# Editing a minibinder against an AraC/XylS-type protein from Pseudoxanthomonas

The site poses a problem of mixed chemistry: a largely helical surface on which nonpolar side chains lie among arginines and glutamates. A binder must cover the nonpolar groups while accommodating neighboring charges of both signs. The target is an HTH AraC/XylS-type domain-containing protein from Pseudoxanthomonas, and the binder has 65 residues. Every structure is computed, and every reported effect on binding is a computational prediction, not an experimental measurement.

Target sequence: MQQRTWVAGSIAIGASASGQREARARAVVRALTHIEARFHEPLTLSGIAAAAHVSRFHFARLFRQEIRMSPMQYVRWRRILEAKRLLRAGQVPLTLIATGVGFFDQSHFSRAFRSATGLTPHQYASRGVIEHDAGEPDASLPAIRLPPWSTHVPIP

Starting binder: DDDDFLSEEDQIALFKALLRKLKELLKDPSASSEDIDSLARIIIRLIREIREENGPEFFDFLNEQ

In silico complex, binder last:
């Protein structure tokens, strides 16, 4: 086998159509795996593309074609999904959730959360939390709880 | 742009794409078990979290006739 084709944006040399589909699938899996491990951290398109072994120039198109959304759109969606889980669990103070799931600040988080759910984070927590006010800063902390998939990546 | 959030239809399309990728990897003799396991765990986690949010009916599209 001479060489693997460039995953995106090039004429395949020595690769079959089946081989190209498989290479694209592996690249997408690497990207999704990287996002799943690190969505709570600052992520760049370049970093995700590197994890996928695809040039940054071609990566966003590849991902969109395979997953039906942009990489950063997927990241934002994934962060909101995790925020919902944390709010329903009621063990993380509301003030920590925005940055804990990877948003830059509370304002951006609240806007995205309301866009996705129709509710503010506080309203959502009130519907999903068993009688405790999870938003209090002095609530007894569960042991600092990071998502299980991030335990081997230090969080400041 | 900033207002572009995933509709229920978009989320269904996402899950169809993810399941298609898993099927492709399962048929690929050269696919690593680590990649298959990673994708499967991602899909299972997403399914669990969506069921808690939207209820089990969200996945009825898997049984459509």
């Amino acid at each position: 086998m001479q060489q693997r084709t460039w995953v995106a944006g090039s004429i395949a040399i020595g690769a079959s159509a089946s081989g190209q589909r498989e290479a694209r699938a592996r690249a997408v899996v690497r990207a999704l795996t990287h996002i799943e491990a690190r969505f709570h951290e600052p992520l760049t398109l370049s970093g995700i593309a590197a994890a996928a072994h695809v040039s940054r120039f071609h990566f966003a198109r590849l991902f969109r074609q395979e997953i039906r959304m942009s990489p950063m759109q997927y990241v934002r969606w994934r962060r909101i999904l995790e925020a919902k889980r944390l709010l329903r669990a009621g063990q993380v103070p509301l003030t920590l959730i925005a940055t804990g799931v990877g948003f830059f600040d509370q304002s951006h988080f609240s806007r995205a959360f309301r866009s996705a759910t129709g509710l503010t984070p506080h309203q959502y927590a009130s519907r999903g939390v068993i009688e405790h006010d999870a938003g209090e800063p002095d609530a007894s902390l569960p042991a600092i709880r990071l998502p299980p998939w991030s335990t081997h990546v230090p969080i400041p | 742009d900033d207002d572009d959030f995933l509709s229920e239809e978009d989320q269904i399309a996402l899950f169809k794409a993810l399941l298609r990728k898993l099927k492709e990897l399962l048929k690929d003799p050269s696919a690593s078990s680590e990649d298959i396991d990673s994708l499967a765990r991602i899909i299972i986690r997403l399914i669990r979290e969506i069921r808690e949010e939207n209820g089990p009916e969200f996945f009825d599209f898997l049984n459509e006739q």

Each candidate is made from, and compared with, the best design so far, called the template. Initially this is the starting binder.

## Candidate 1: Q11N and E52R

The calculation disfavors Q11N with E52R. Binder Gln11, in helix 1, only grazes target Trp77, while binder Glu52, in helix 2, forms a salt bridge with target Arg88. The candidate docks differently, and neither new residue holds a steady contact. Placing arginine opposite arginine may be repulsive, although the two edits cannot be separated. The template is retained.

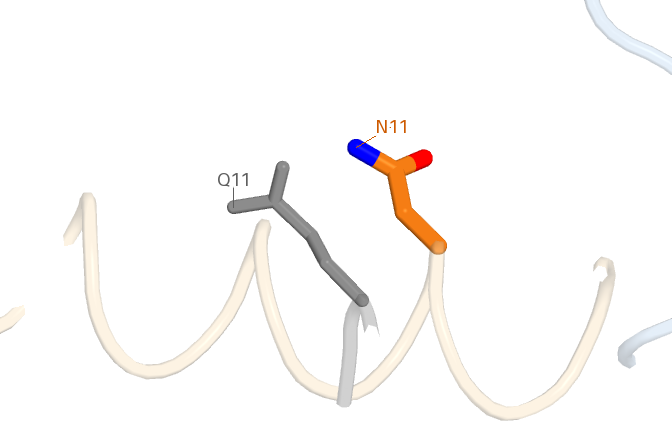
Q11N in superposed models, with no target residue near enough to draw; close-ups show the old side chain in gray, the new in orange and target residues in blue. Each close-up shows one of several predicted models, with close polar atoms joined by dashes; some don't hold up in repeat predictions, and the text doesn't count them.

## Candidate 2: R45W

R45W is expected to give a weaker binder. In helix 2, binder Arg45 pairs with target Glu36 while lying near the like-charged target Arg78. Tryptophan instead rests against target residues Ile144 to Pro147, with the binder in another orientation. The bulky ring probably suits the original polar setting poorly, and the edit is dropped.

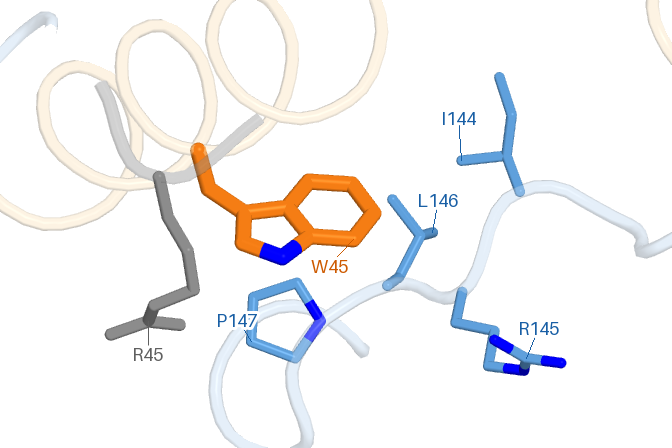
R45W in superposed models, with target Ile144, Arg145, Leu146 and Pro147.

## Candidate 3: L6M and R45S

L6M with R45S leaves predicted binding about the same. In the binder's N-terminal loop, methionine covers target Met69 and Trp77 as leucine does. Binder Ser45 only brushes target Glu36, the pose shifts, and binder Leu46 loses contact with target Arg78. The salt bridge thus seems dispensable, perhaps because a repulsion from Arg78 disappears with it. Neither edit is kept.

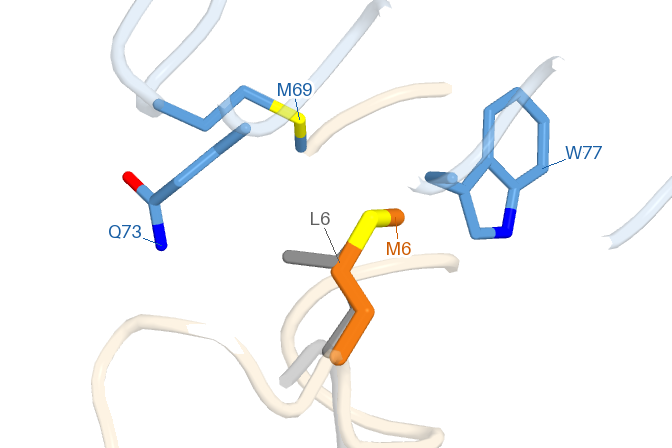
L6M with target Met69, Gln73 and Trp77.

## Candidate 4: L14H and L39Y

A much weaker binder is predicted for L14H with L39Y. Binder Leu14, in helix 1, sits against target Met69, Tyr74 and Trp77, and binder Leu39, in helix 2, against target Val29. The candidate cannot be placed reliably. Polar histidine in a hydrophobic cluster and a large tyrosine at a compact contact are both plausible causes. Both leucines stay.

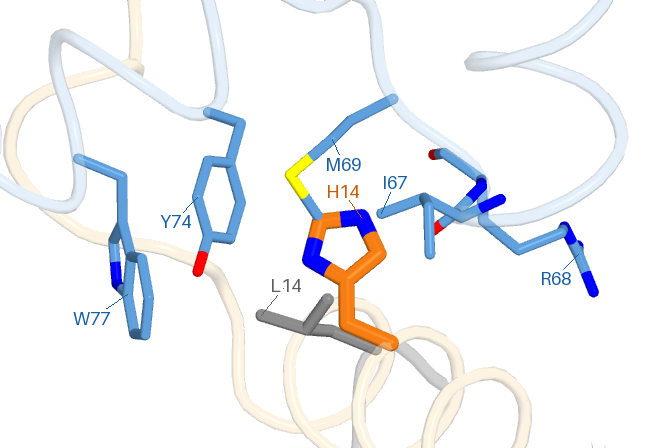
L14H superposed on the template complex, with target Ile67, Arg68, Met69, Tyr74 and Trp77.

## Candidate 5: R20M and I42L

The calculation barely distinguishes R20M with I42L from the template. Binder Arg20, in helix 1, donates a hydrogen bond to the backbone of target Glu66, which methionine cannot do. Binder Ile42, in helix 2, lies against target Leu32 and Glu36, whereas Leu42 merely skims target Trp149 in a different pose. The tie therefore says little about tolerance at the original site, and the template stands.

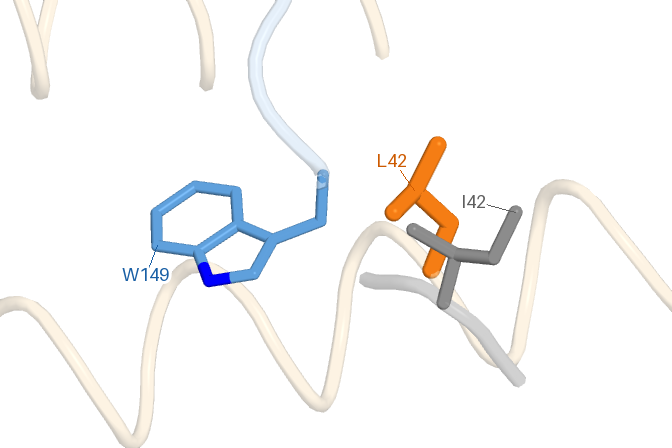
I42L in superposed models, with target Trp149.

## Candidate 6: D28K and E53K

D28K with E53K is strongly disfavored by the calculation. Binder Asp28, in the loop between the helices, pairs with target Arg26, though it also lies near target Glu22. Binder Glu53, in helix 2, bridges to target Lys84 and Arg88 and hydrogen-bonds to target Tyr124. No dependable pose emerges with the lysines, probably because they turn these salt bridges into repulsions. Both are discarded.

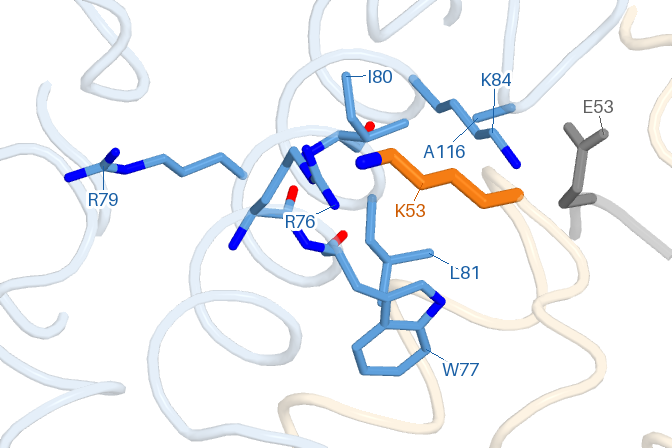
E53K superposed on the template complex, with target residues including Trp77, Leu81 and Lys84.

## Candidate 7: S30E and E49W

With S30E and E49W, the binder is expected to be weaker. Binder loop residue Ser30 lightly touches target Arg26, and Glu30 has no lasting partner. Binder Glu49, in helix 2, bridges to target Arg78 and Arg85 and lies against target Leu81. Trp49 instead meets target Pro147 and Trp149 in a changed pose, suggesting that the ring fits the original position badly. The template is unchanged.

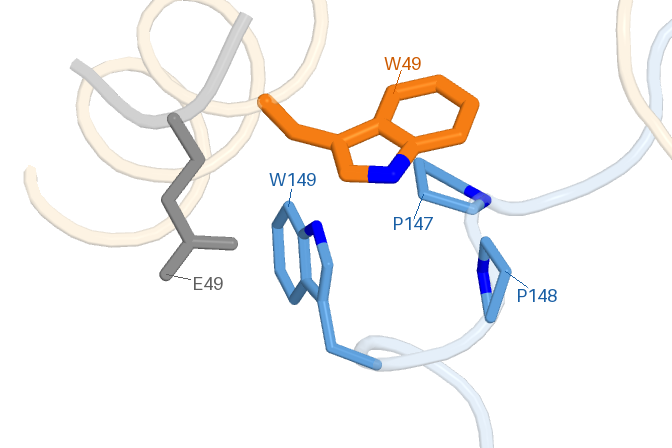
E49W in superposed models, with target Pro147, Pro148 and Trp149.

## Candidate 8: A31R

The calculation favors A31R. Neither alanine nor arginine at this early position in binder helix 2 contacts the target steadily. Elsewhere, binder Leu25 gains contact with target Ala25, while binder Glu24 approaches the like-charged target Glu66. These contacts do not clearly explain the gain. The candidate becomes the template.

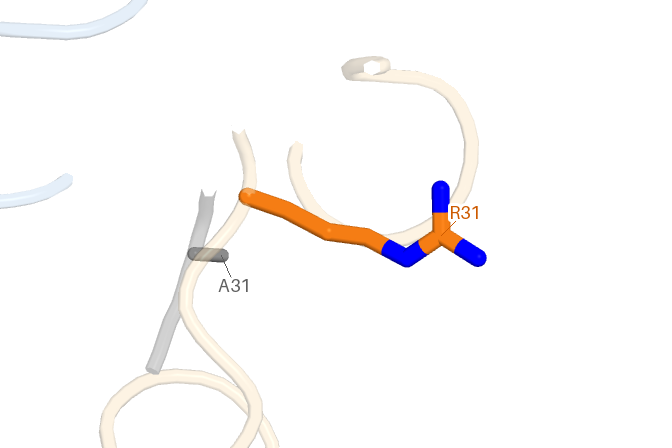
A31R, with no target residue near enough to draw.

## Candidate 9: I42M

I42M alone is expected to make a far weaker binder. Binder Ile42 nestles against target Leu32, Thr33 and Glu36, but with methionine the complex cannot be modeled confidently. Both residues are hydrophobic, so shape is the likelier issue: a compact, branched side chain may fill this space better than a long, flexible one. Isoleucine is retained.

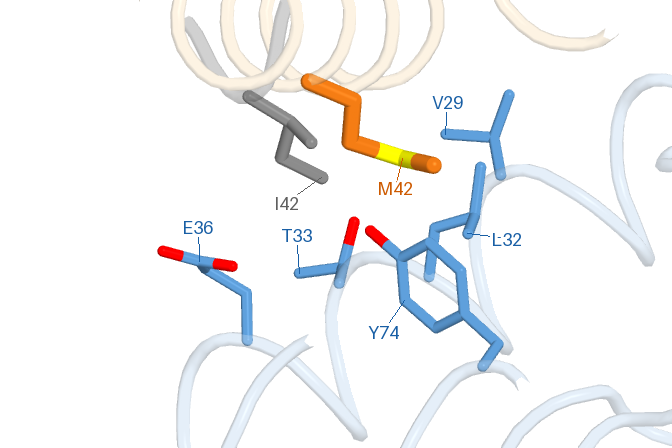
I42M superposed on the template complex, with target Val29, Leu32, Thr33, Glu36 and Tyr74.

## Candidate 10: Q11M and R45Y

Q11M with R45Y is heavily disfavored by the calculation. In this template, binder Gln11 leans on target Trp77 and hydrogen-bonds to it, and binder Arg45 still pairs with target Glu36. The candidate has no reliable placement. The result echoes R45W, consistent with an aromatic ring being unsuitable there, but losing the glutamine may also matter. Neither edit is adopted.

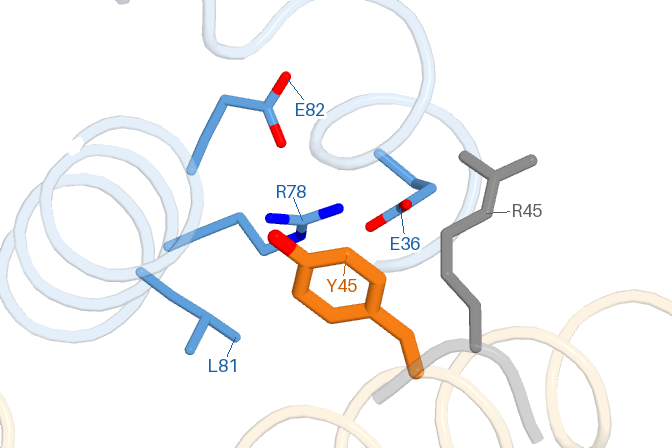
R45Y superposed on the template complex, with target Glu36, Arg78, Leu81 and Glu82.

## Candidate 11: I42Y and E49Q

The combination of I42Y and E49Q is predicted to bind much more weakly. In an altered pose, binder Tyr42 lies against target Trp149, away from the surface that Ile42 occupies. Binder Gln49 retains none of the glutamate's contacts with target Arg78, Leu81 and Arg85. Given the I42M result, the oversized tyrosine is the likelier cause. The template stays.

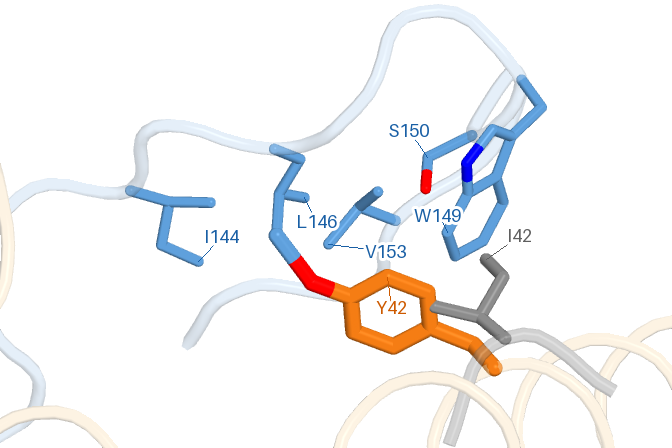
I42Y in superposed models, with target Ile144, Leu146, Trp149, Ser150 and Val153.

## Candidate 12: F5Y and S32N

A stronger binder is expected from F5Y with S32N. In the N-terminal loop, binder Phe5 touches target Ser115 and Ala116; tyrosine contacts target Trp77, Ile80 and Ala116 and adds a hydrogen bond to Trp77. In helix 2, binder Asn32 hydrogen-bonds to target Glu22, where serine has no steady partner.

Binder Arg31 now also pairs with target Glu22. Binder Glu24 trades its proximity to target Glu66 for a salt bridge with target Arg21, although binder Lys27 comes near that same arginine. Better polar pairing plausibly accounts for the gain, which cannot be assigned to either edit. Both enter the template.

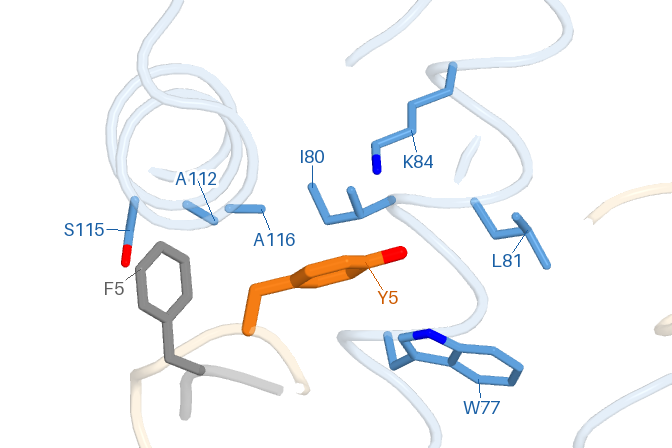
F5Y with target residues including Trp77, Ile80, Lys84 and Ala116.

## Candidate 13: D10T

D10T has no appreciable effect on predicted binding. Binder Asp10, in helix 1, grazes target Met69, and threonine is similarly marginal against target Arg68 and Met69. Binder Tyr5 gains a hydrogen bond to target Lys84 without evident benefit. Position 10 appears peripheral, and aspartate remains.

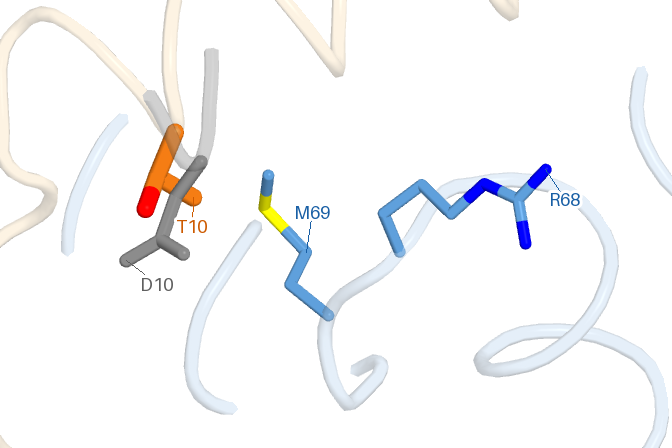
D10T with target Arg68 and Met69.

## Candidate 14: D3P and K21L

D3P with K21L is favored by the calculation. Binder loop residue Asp3 gives up a salt bridge with target Arg76, and proline only brushes target Gln73. In helix 1, binder Lys21 touches target Ala25 and pairs with target Glu66, whereas leucine covers target Ala25, Val28 and Val29.

Binder Arg20 now hydrogen-bonds to the backbone of target Glu66, and binder Glu24 to that of target Glu22, while binder Asp2 and Asp35 lose contacts. Covering the nonpolar patch may outweigh both lost salt bridges, though proline could contribute too. Both edits are carried forward.

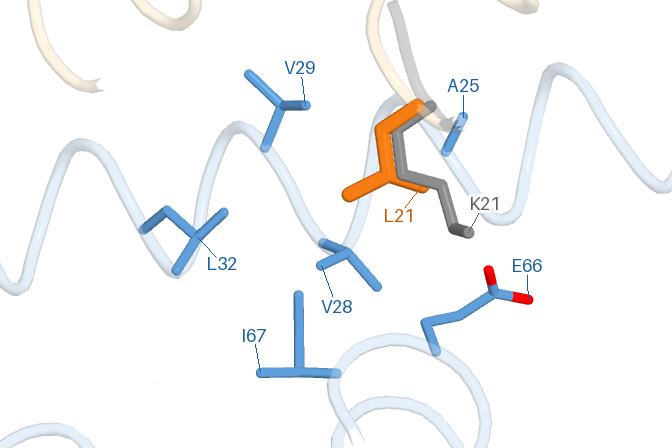
K21L with target Ala25, Val28, Val29, Leu32, Glu66 and Ile67.

## Candidate 15: R45K and E52A

Predicted binding holds level with R45K and E52A. Binder Lys45 reproduces both the salt bridge to target Glu36 and the proximity to target Arg78. Binder Ala52 cannot pair with target Arg88, and binder Glu24 loses its backbone hydrogen bond. The Arg88 bridge seems to contribute little, so its loss alone probably does not explain candidate 1. The template is kept.

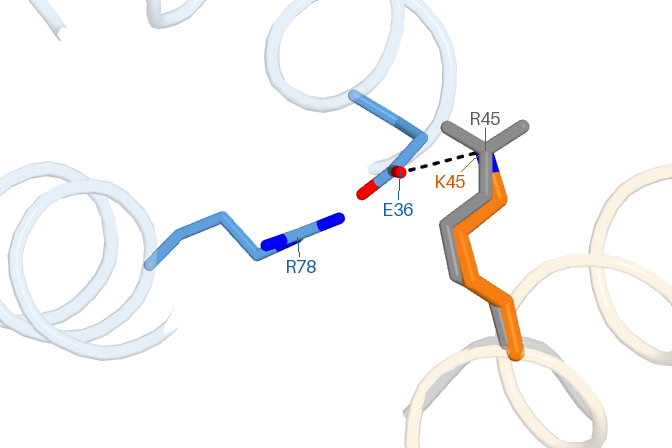
R45K with target Glu36 and Arg78.

## Candidate 16: D4Y and E49L

The calculation is indifferent to D4Y with E49L. Binder loop residue Asp4 exchanges its salt bridge with target Arg76 for tyrosine packing against target Arg76, Phe103 and Ala112. Binder Leu49 still touches target Leu81 and Arg85, shedding both the salt bridges and a repulsion from target Glu82. Binder Leu21 and Leu25 lose contact with target Val29. Gains and losses may cancel, and neither edit is kept.

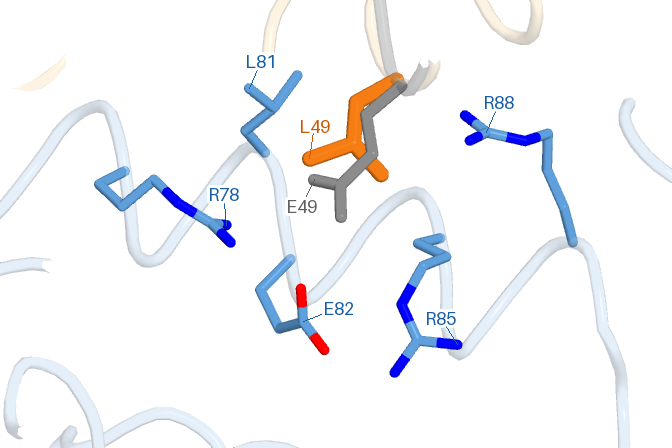
E49L with target Arg78, Leu81, Glu82, Arg85 and Arg88.

## Candidate 17: D4Y and A17I

D4Y with A17I is expected to bind about as well as the template. Binder Tyr4 lies against target Arg76 and Ala112. In helix 1, binder Ile17 extends alanine's contact with target Ile67 to target Arg68, but binder Leu21 loses target Val28. The added bulk seems to redistribute packing without improving it, so the template stands.

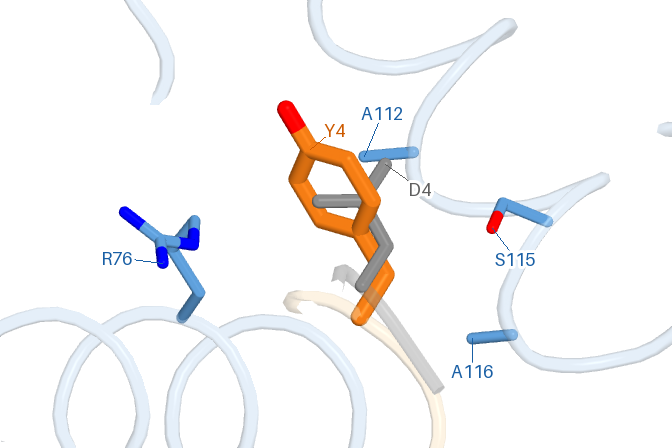
D4Y with target Arg76, Ala112, Ser115 and Ala116.

## Candidate 18: D4Y and E49Q

D4Y with E49Q is neither favored nor disfavored by the calculation. Binder Tyr4 spreads over target Arg76, Phe103, Ala112 and Ala116. Binder Gln49 replaces the salt bridges with hydrogen bonds to target Arg78 and Glu82 and stays against target Leu81 and Arg85. A charge at position 49 thus appears optional, at least alongside Tyr4, which further implicates I42Y in candidate 11. Neither edit is adopted.

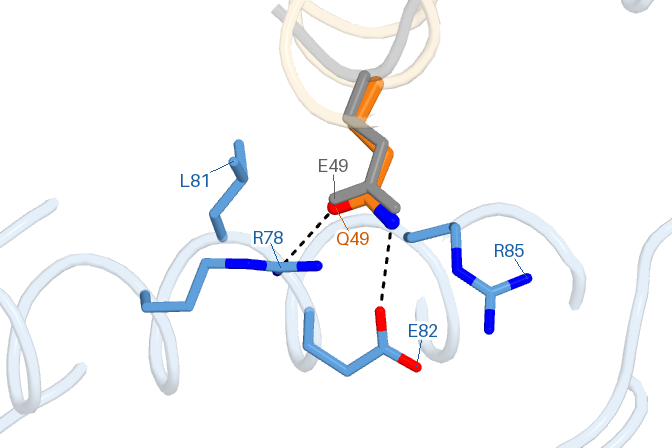
E49Q with target Arg78, Leu81, Glu82 and Arg85.

## The final design and the target's preferences

The best design is candidate 14, carrying D3P, F5Y, K21L, A31R and S32N. It is expected to be a far stronger binder than the starting design, and its interface is modeled with confidence.

Final binder: DDPDYLSEEDQIALFKALLRLLKELLKDPSRNSEDIDSLARIIIRLIREIREENGPEFFDFLNEQ

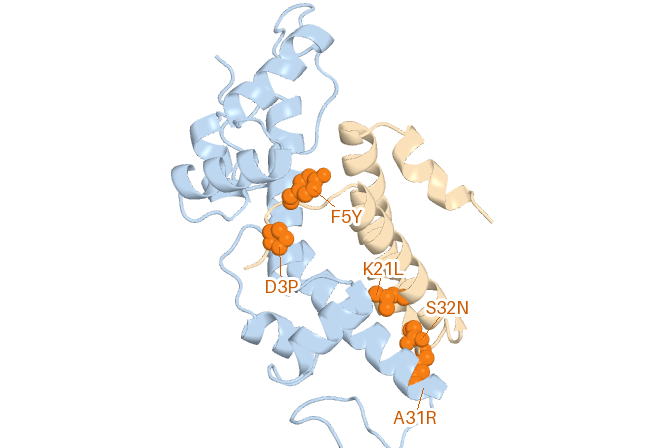
The final complex, with the target in pale blue, the binder in pale orange and side chains that differ from the start as orange spheres.

The predictions favor a core of medium-sized aliphatic side chains. Binder Leu6, Leu14, Leu46 and Ile50 surround target Trp77, while binder Leu21, Leu25 and Leu39 cover the patch around target Val29. Binder position 42 sits most securely against target Leu32 as isoleucine: methionine is strongly disfavored, and candidates bearing leucine or tyrosine there leave the pose.

At the rim, the calculations favor binder Arg31 and Asn32 facing target Glu22, binder Tyr5 by target Ala116, and an acidic binder residue 53 opposite target Lys84. The salt bridges of binder positions 4, 45, 49 and 52 appear replaceable, though replacing them brings no predicted gain. The changes that the predictions argue against, mostly inferred from paired edits, are aromatic rings at binder positions 42, 45 and 49, polar or bulky substitutes for binder Leu14 and Leu39, and positive charges facing the target's lysine and arginines from binder positions 28, 52 and 53.